Client: My target is the GlmZ(sRNA)-inactivating NTPase from Amycolatopsis, at a mostly helical site.

The target sequence is: MIQPAVNELTKVIVESFGYLHGEPPQAHLVVDLRNCLHNPAADPAMREMTGLYPQVHQHVLDTPGTFDVLAGVLETTRVLHRLHDLRSRKVTVAFGCAGGRHRSVVLANELTAALNREGIATTVTHRDISRPVVRTNR

My starting nanobody is: QVQLQESGGGLVQPGGSLRLSCAASGFTDDIYLMRWYRQAPGEEREFVAFISLLFGSTNYADSVKGRFTISRDNGKNTLYLQMNSLKPEDTAVYFCVARTSSGRESWGQGTQVTVSS

Predicted starting complex, target first:
């Protein structure tokens, strides 16, 4: 699957990442999900899946706090887009979780879908979705 | 409190179609997610289809992808499940479920779907 390239028509760039796999990207808004949303990797059935799988997608959306985070980020991004667009600048938004495979992927995709439905051209990349699961506690 | 009423179940031959409806009433303003589940006799309840009402995303169980379509009525709190190419293994009681932004879940009473020659 070829990911779309950022182009001159894009207004918002969304990225998912894992704090275990490097520094957060530089972005106008960096959302740290580690301490506010339950980690699906605690469930062995989901650990090796990604946020592209229906089970993980639903699990993350059912997690207490996900709706509130998404709603707040969506509204903030709308405001930033309006203000940046006046200056011909894009908005960058990054979602981070520990591994960059579950929570950040789901929320990045939901924001991207919502913005595109509103006519705000938005692209998404998942920086760490293919990185190995990091085993941090045995 | 949200109340859900399913309808549209029935008896249909293999290869046929049915459309299930789920009408939501009561305190519906903060419904965030809606789902269809099904349960055959003696089996565990099984996820079928999901829709996010705020963000518009959908997901389906692998067993129904390409055959079932979840949708909603614009301006109303009615959820649909269009079921095409029905198979005997789709026989079950189908439940509509609503989840609010506060995390409360409400379940309908279920509607029977029977796929038989």

Consultant: Every structure and outcome here is computed, not measured. Numbering runs sequentially along each chain, not by an antibody scheme.

At the start, the binder's Tyr32, Leu33, Phe50, Leu54 and Phe55 cover a hydrophobic patch formed by the target's Leu61, Phe67, Leu70 and Ala114. Beside it, binder Arg35 and Arg99 form salt bridges with target Asp62.

Client: Would p.Ser52Thr be expected to raise or lower binding?

Consultant: Raise it, most likely, so this candidate becomes the running best. Ser52 in CDR2 only grazes target Glu110. Threonine also brushes target Leu61, and binder Tyr32 now rests against that leucine. The added methyl may fill out the hydrophobic contact.

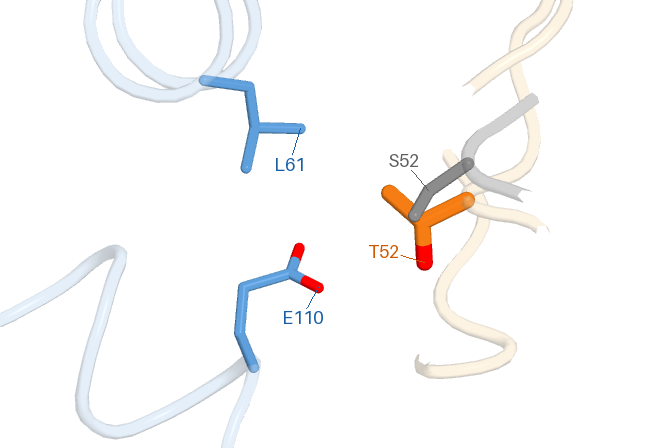
The p.Ser52Thr substitution, old side chain gray and new orange, with target Leu61 and Glu110 in blue. Only one of the repeated predictions is pictured each time, with dashes for its possible hydrogen bonds; some don't hold up in repeat predictions, and the text doesn't count them.

Client: Which direction does predicted binding move with p.Gly56Trp/p.Asn59Lys?

Consultant: Sharply downward, in the prediction. In CDR2, Gly56 skims target Arg117, while Asn59 lies against target Pro54 and hydrogen-bonds to His57. The candidate has no reliable placement, so crowding by tryptophan and loss of that bond are only possibilities.

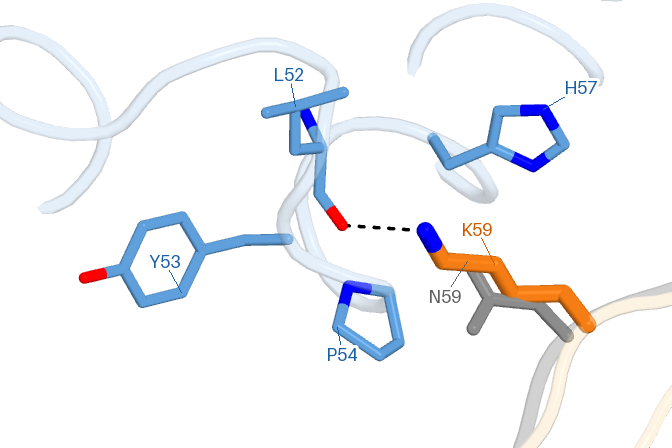
The p.Asn59Lys substitution with target Leu52, Tyr53, Pro54 and His57.

Client: Does p.Arg35Asn/p.Phe55Met render the binder less effective, as modelled?

Consultant: Yes, predicted binding is far weaker. Arg35 in CDR1 bonds to target Gln58 and Asp62, and Phe55 in CDR2 nestles among target Phe67, Leu70, Leu74 and Ala114. The new contacts are uncertain, but losing either the charge or the ring could be costly.

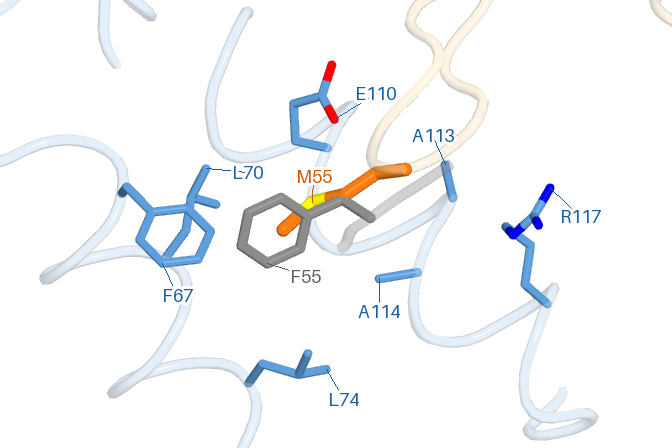
The p.Phe55Met substitution with target Phe67, Leu70, Leu74 and Ala114.

Client: Could p.Phe50Tyr/p.Arg99Lys give a tighter predicted hold?

Consultant: No, a much looser hold is expected, with no dependable binding geometry. Phe50 in CDR2 lies against target His57, Gln58 and Leu61, where an added hydroxyl may fit poorly. Arg99 in CDR3 engages both the side chain and backbone of target Asp62. This pair cannot separate the two effects.

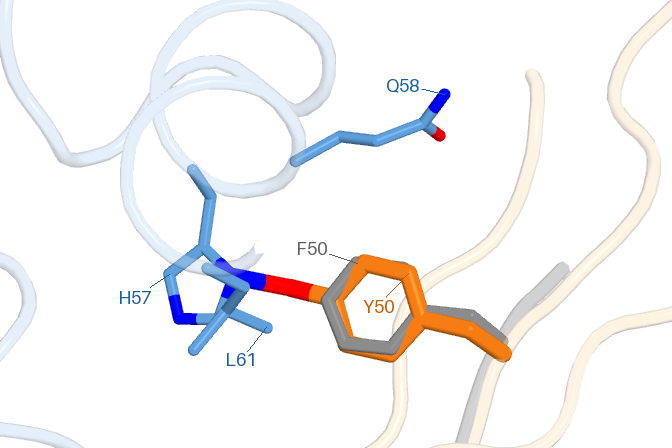
The p.Phe50Tyr substitution with target His57, Gln58 and Leu61.

Client: Before I put p.Tyr32Arg/p.Leu54Ile on the order sheet, is it expected to hurt binding?

Consultant: Yes, predicted binding suffers badly. Tyr32 in CDR1 and Leu54 in CDR2 both lean on target Phe67, and the tyrosine also hydrogen-bonds to the backbone of target Leu61. No clear arrangement emerges, though a charged arginine plausibly suits this greasy surface poorly.

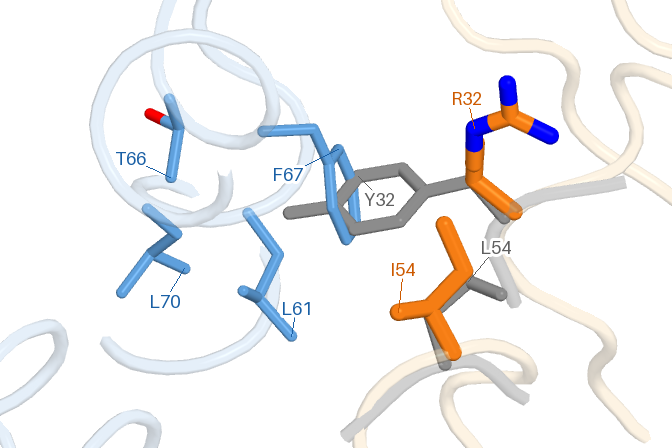
The p.Tyr32Arg/p.Leu54Ile pair with target Leu61, Thr66, Phe67 and Leu70.

Client: Relative to the running best, would p.Phe55Leu be expected to raise or lower binding?

Consultant: The prediction is that it lowers it, and by a lot. This substitution alone leaves the binder without a trustworthy placement. Leucine is still hydrophobic, so I infer that spanning target Phe67, Leu70, Leu74 and Ala114 takes the larger, flat ring.

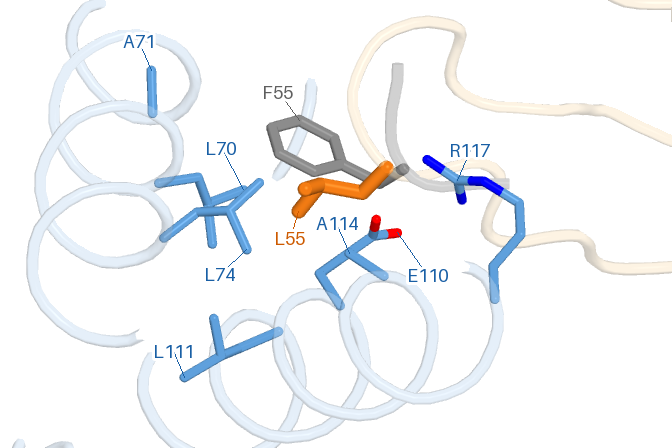
The p.Phe55Leu substitution with target Leu70, Ala71, Leu74 and Ala114.

Client: Which way does predicted binding move with p.Gly56Trp/p.Arg99Val?

Consultant: Steeply downward, as modelled, with the new contacts unresolved. Valine cannot reproduce the salt bridge from binder Arg99 to target Asp62, and tryptophan adds great bulk near target Arg117. Either could be responsible.

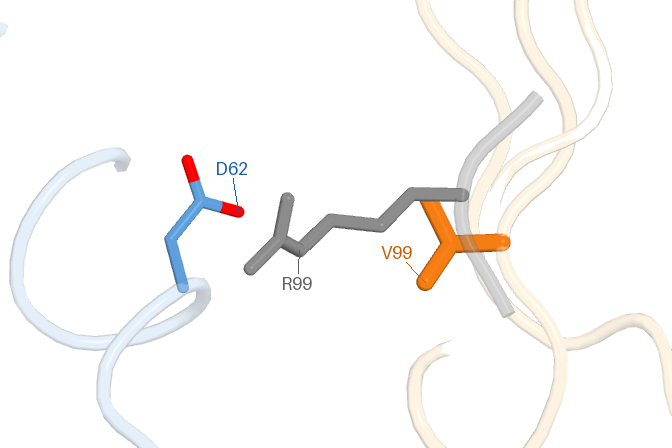
The p.Arg99Val substitution with target Asp62.

Client: Is p.Phe50Val/p.Gly56Asp expected to make the binder less effective?

Consultant: Yes, less effective, though the predicted drop is milder than the earlier ones. Valine probably covers less of target His57, Gln58 and Leu61 than the ring does. Aspartate could in principle pair with target Arg117, but no reliable structure supports that.

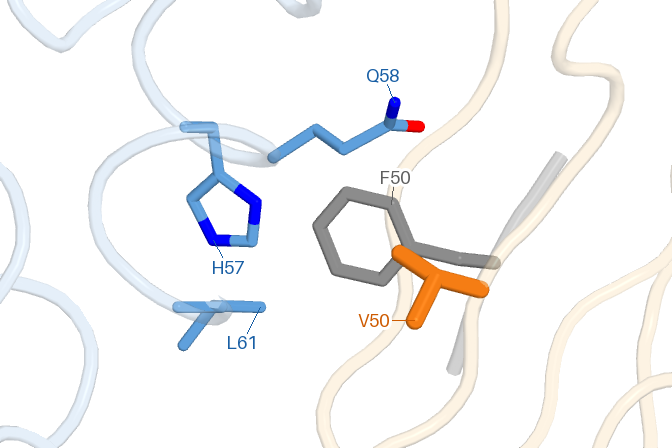
The p.Phe50Val substitution with target His57, Gln58 and Leu61.

Client: Could p.Tyr32Phe/p.Gly56Gln tighten the modelled hold?

Consultant: No, the computed hold is far looser. Phenylalanine keeps the ring but lacks the hydroxyl for bonding to target Leu61, and the new geometry is uncertain. Every candidate replacing binder Gly56 so far loses ground, so CDR2 may need glycine's small size or flexibility, although none isolates it.

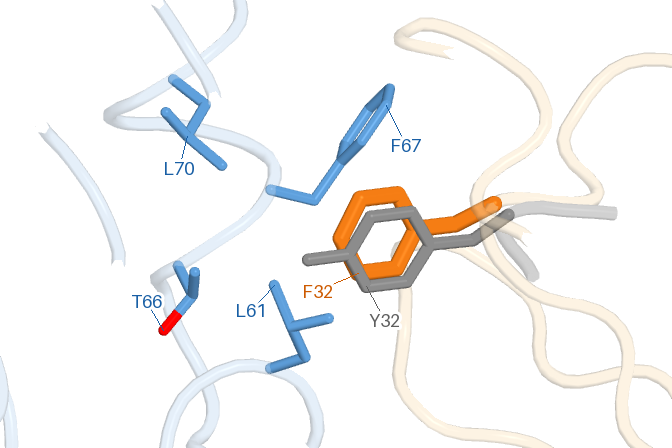
The p.Tyr32Phe substitution with target Leu61, Thr66, Phe67 and Leu70.

Client: Before I order p.Tyr32Asn/p.Phe55Leu, does it hurt predicted binding?

Consultant: Yes, binding is expected to suffer greatly. Two binder rings that touch target Phe67 disappear, and no convincing complex remains. Since p.Phe55Leu is damaging alone, the asparagine's share is unknown.

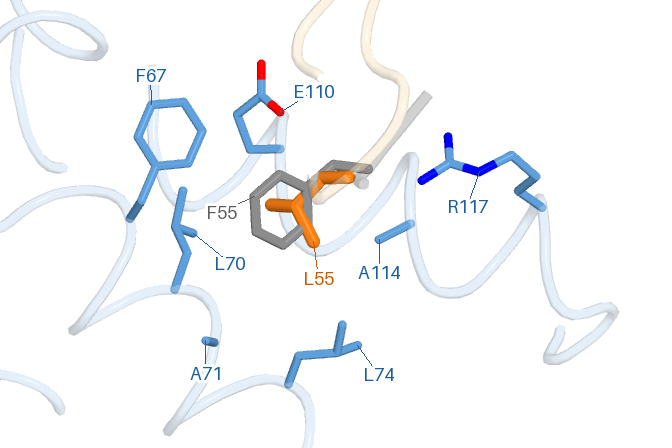
The p.Phe55Leu substitution with target Phe67, Leu70, Leu74 and Ala114.

Client: Would p.Leu54Met/p.Arg99Lys be expected to raise or lower binding?

Consultant: Neither; predicted binding is about the same, so the running best still carries only p.Ser52Thr. Binder Met54 keeps contact with target Phe67 and adds a backbone hydrogen bond to target Arg117. Binder Lys99 retains just the salt bridge to target Asp62. Lysine seems tolerable here, which casts suspicion on p.Phe50Tyr in the earlier pair.

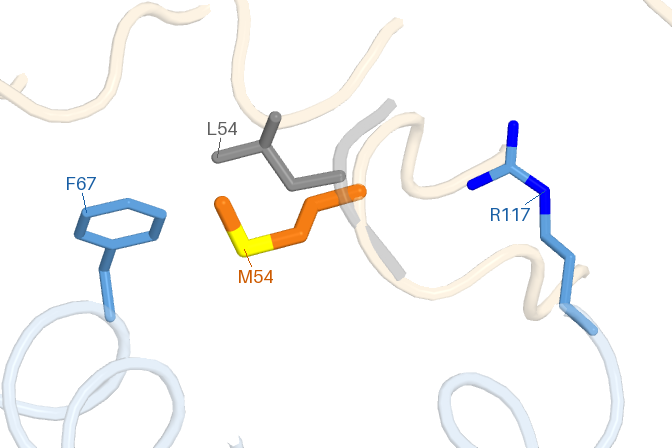
The p.Leu54Met substitution with target Phe67 and Arg117.

Client: Which direction does modelled binding take with p.Leu54Val/p.Ser57Gly?

Consultant: Upward, in the prediction, and both substitutions join the running best. In CDR2, Val54 still touches target Phe67 and its backbone bonds to target Arg117. Gly57 bonds to target Glu110 through its backbone, replacing the serine's hydrogen bond.

Elsewhere, binder Thr52 settles against target Glu110, binder Phe55 reaches target Ala71, and binder Asn59 bonds to the backbone of target Leu52. Binder Arg99 loses its bond to the backbone of target Asp62. Smaller side chains may let CDR2 seat more closely, but neither substitution earns the credit alone.

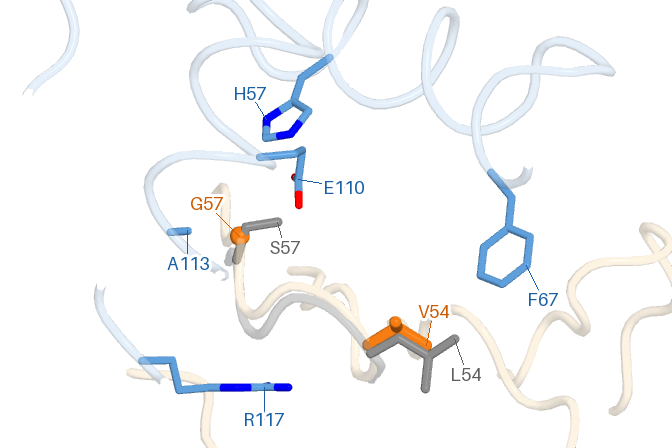
The p.Leu54Val/p.Ser57Gly pair with target Phe67, Glu110 and Arg117.

Client: Is p.Val54Ser/p.Phe55Tyr predicted to render the binder less effective?

Consultant: Yes, far less effective, as computed. In the running best, Val54 touches target Phe67, while Phe55 sits in the hydrophobic patch and shares a backbone-to-backbone hydrogen bond with target Ala114. The candidate cannot be placed reliably, but both substitutions add hydroxyls, which may be costly to bury.

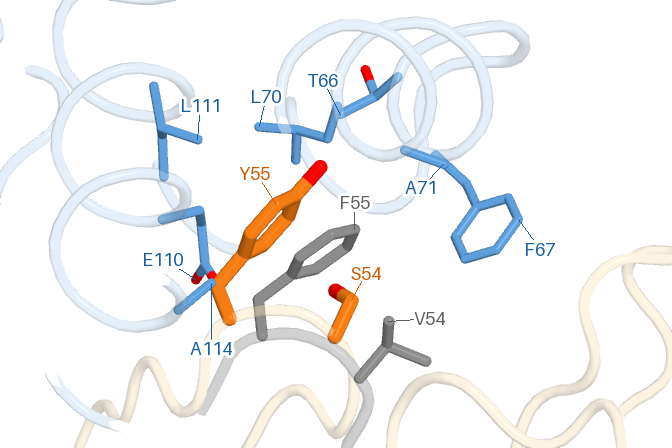
The p.Val54Ser/p.Phe55Tyr pair laid onto the earlier design's pose, with target Phe67, Leu70 and Ala114.

Client: Could p.Leu33Ile/p.Phe55Leu give a tighter modelled hold?

Consultant: No, a far looser one is predicted. Leu33 in CDR1 rests on target Leu61, and without a dependable structure, isoleucine's fit is unknown. Removing the binder's Phe55 ring is probably explanation enough.

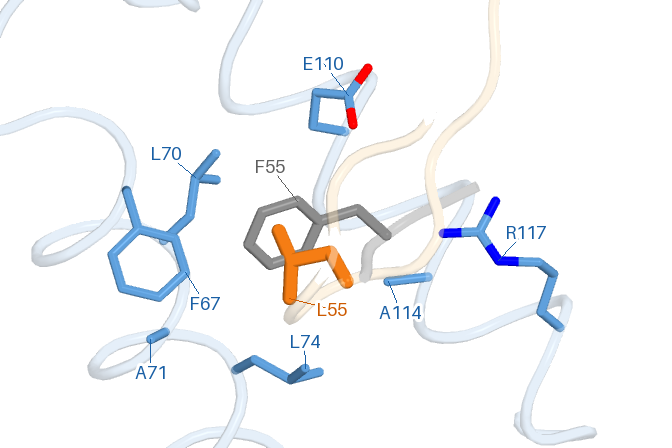
The p.Phe55Leu substitution with target Phe67, Leu70, Ala71 and Leu74.

Client: Before p.Tyr32Leu/p.Thr52Glu goes on the order sheet, is it expected to hurt binding?

Consultant: Yes, modelled binding suffers heavily. Binder Thr52 now touches target Leu61 and hydrogen-bonds to Glu110, so glutamate would probably face a like charge. Leucine also removes the ring lying against target Leu61 and Phe67. Both explanations are tentative, since the new arrangement is unclear.

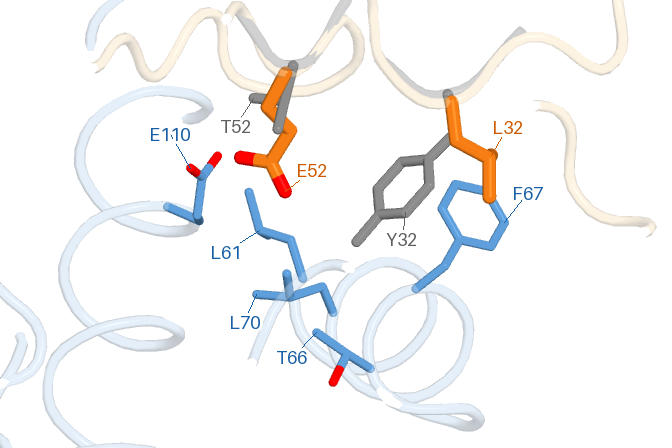
The p.Tyr32Leu/p.Thr52Glu pair laid onto the earlier design's pose, with target Leu61, Phe67 and Glu110.

Client: Would p.Tyr32Phe/p.Leu33Val be expected to raise or lower binding?

Consultant: Raise it, most likely, making this the running best. Binder Phe32 gives up the hydrogen bond to target Leu61, but stays against Leu61 and Phe67 and reaches Leu70. Binder Val33 still touches target Leu61. Meanwhile, binder Val54 and Phe55 lose contact with target Phe67 and Ala71, respectively.

A better hydrophobic fit in CDR1 may outweigh those losses, though the credit belongs to the pair. This also points to p.Gly56Gln as the likelier problem in the earlier Phe32 candidate.

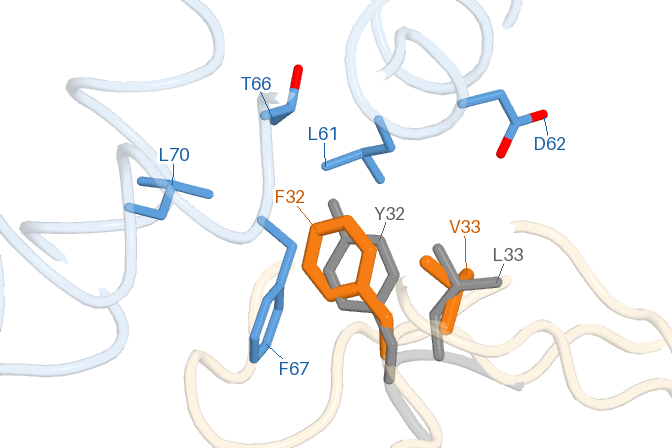
The p.Tyr32Phe/p.Leu33Val pair with target Leu61, Asp62, Phe67 and Leu70.

Client: Which design is best overall?

Consultant: The one carrying p.Tyr32Phe/p.Leu33Val/p.Ser52Thr/p.Leu54Val/p.Ser57Gly. Its predicted binding is far better than the starting design's, with moderate confidence in the interface.

Its sequence is: QVQLQESGGGLVQPGGSLRLSCAASGFTDDIFVMRWYRQAPGEEREFVAFITLVFGGTNYADSVKGRFTISRDNGKNTLYLQMNSLKPEDTAVYFCVARTSSGRESWGQGTQVTVSS

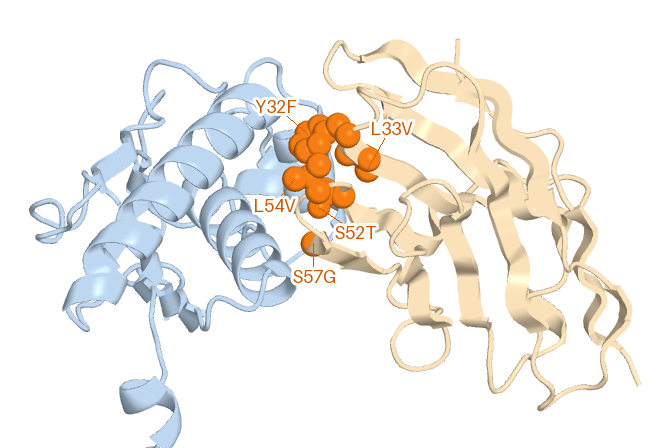
The whole final complex, target pale blue and binder pale orange, with side chains that differ from the start as orange spheres.

Client: So what does this target want from a binder?

Consultant: The predictions favor phenylalanines at binder positions 32, 50 and 55, covering the patch around target Leu61, Phe67 and Leu70. The evidence is strongest at 55, where even leucine falls far short. Around those rings, they favor compact binder residues: valine at 33 and 54, threonine at 52, and glycine at 56 and 57.

At the polar rim, the favored design keeps Arg35 and Arg99 facing target Asp62, and Asn59 bonding to target Leu52 and His57. Lysine may also serve at 99.

The predictions argue against replacing binder Phe55. More tentatively, because these changes come in pairs, they disfavor losing the ring at 32, altering Phe50, enlarging Gly56, removing the positive charges near target Asp62, or placing an acid beside target Glu110.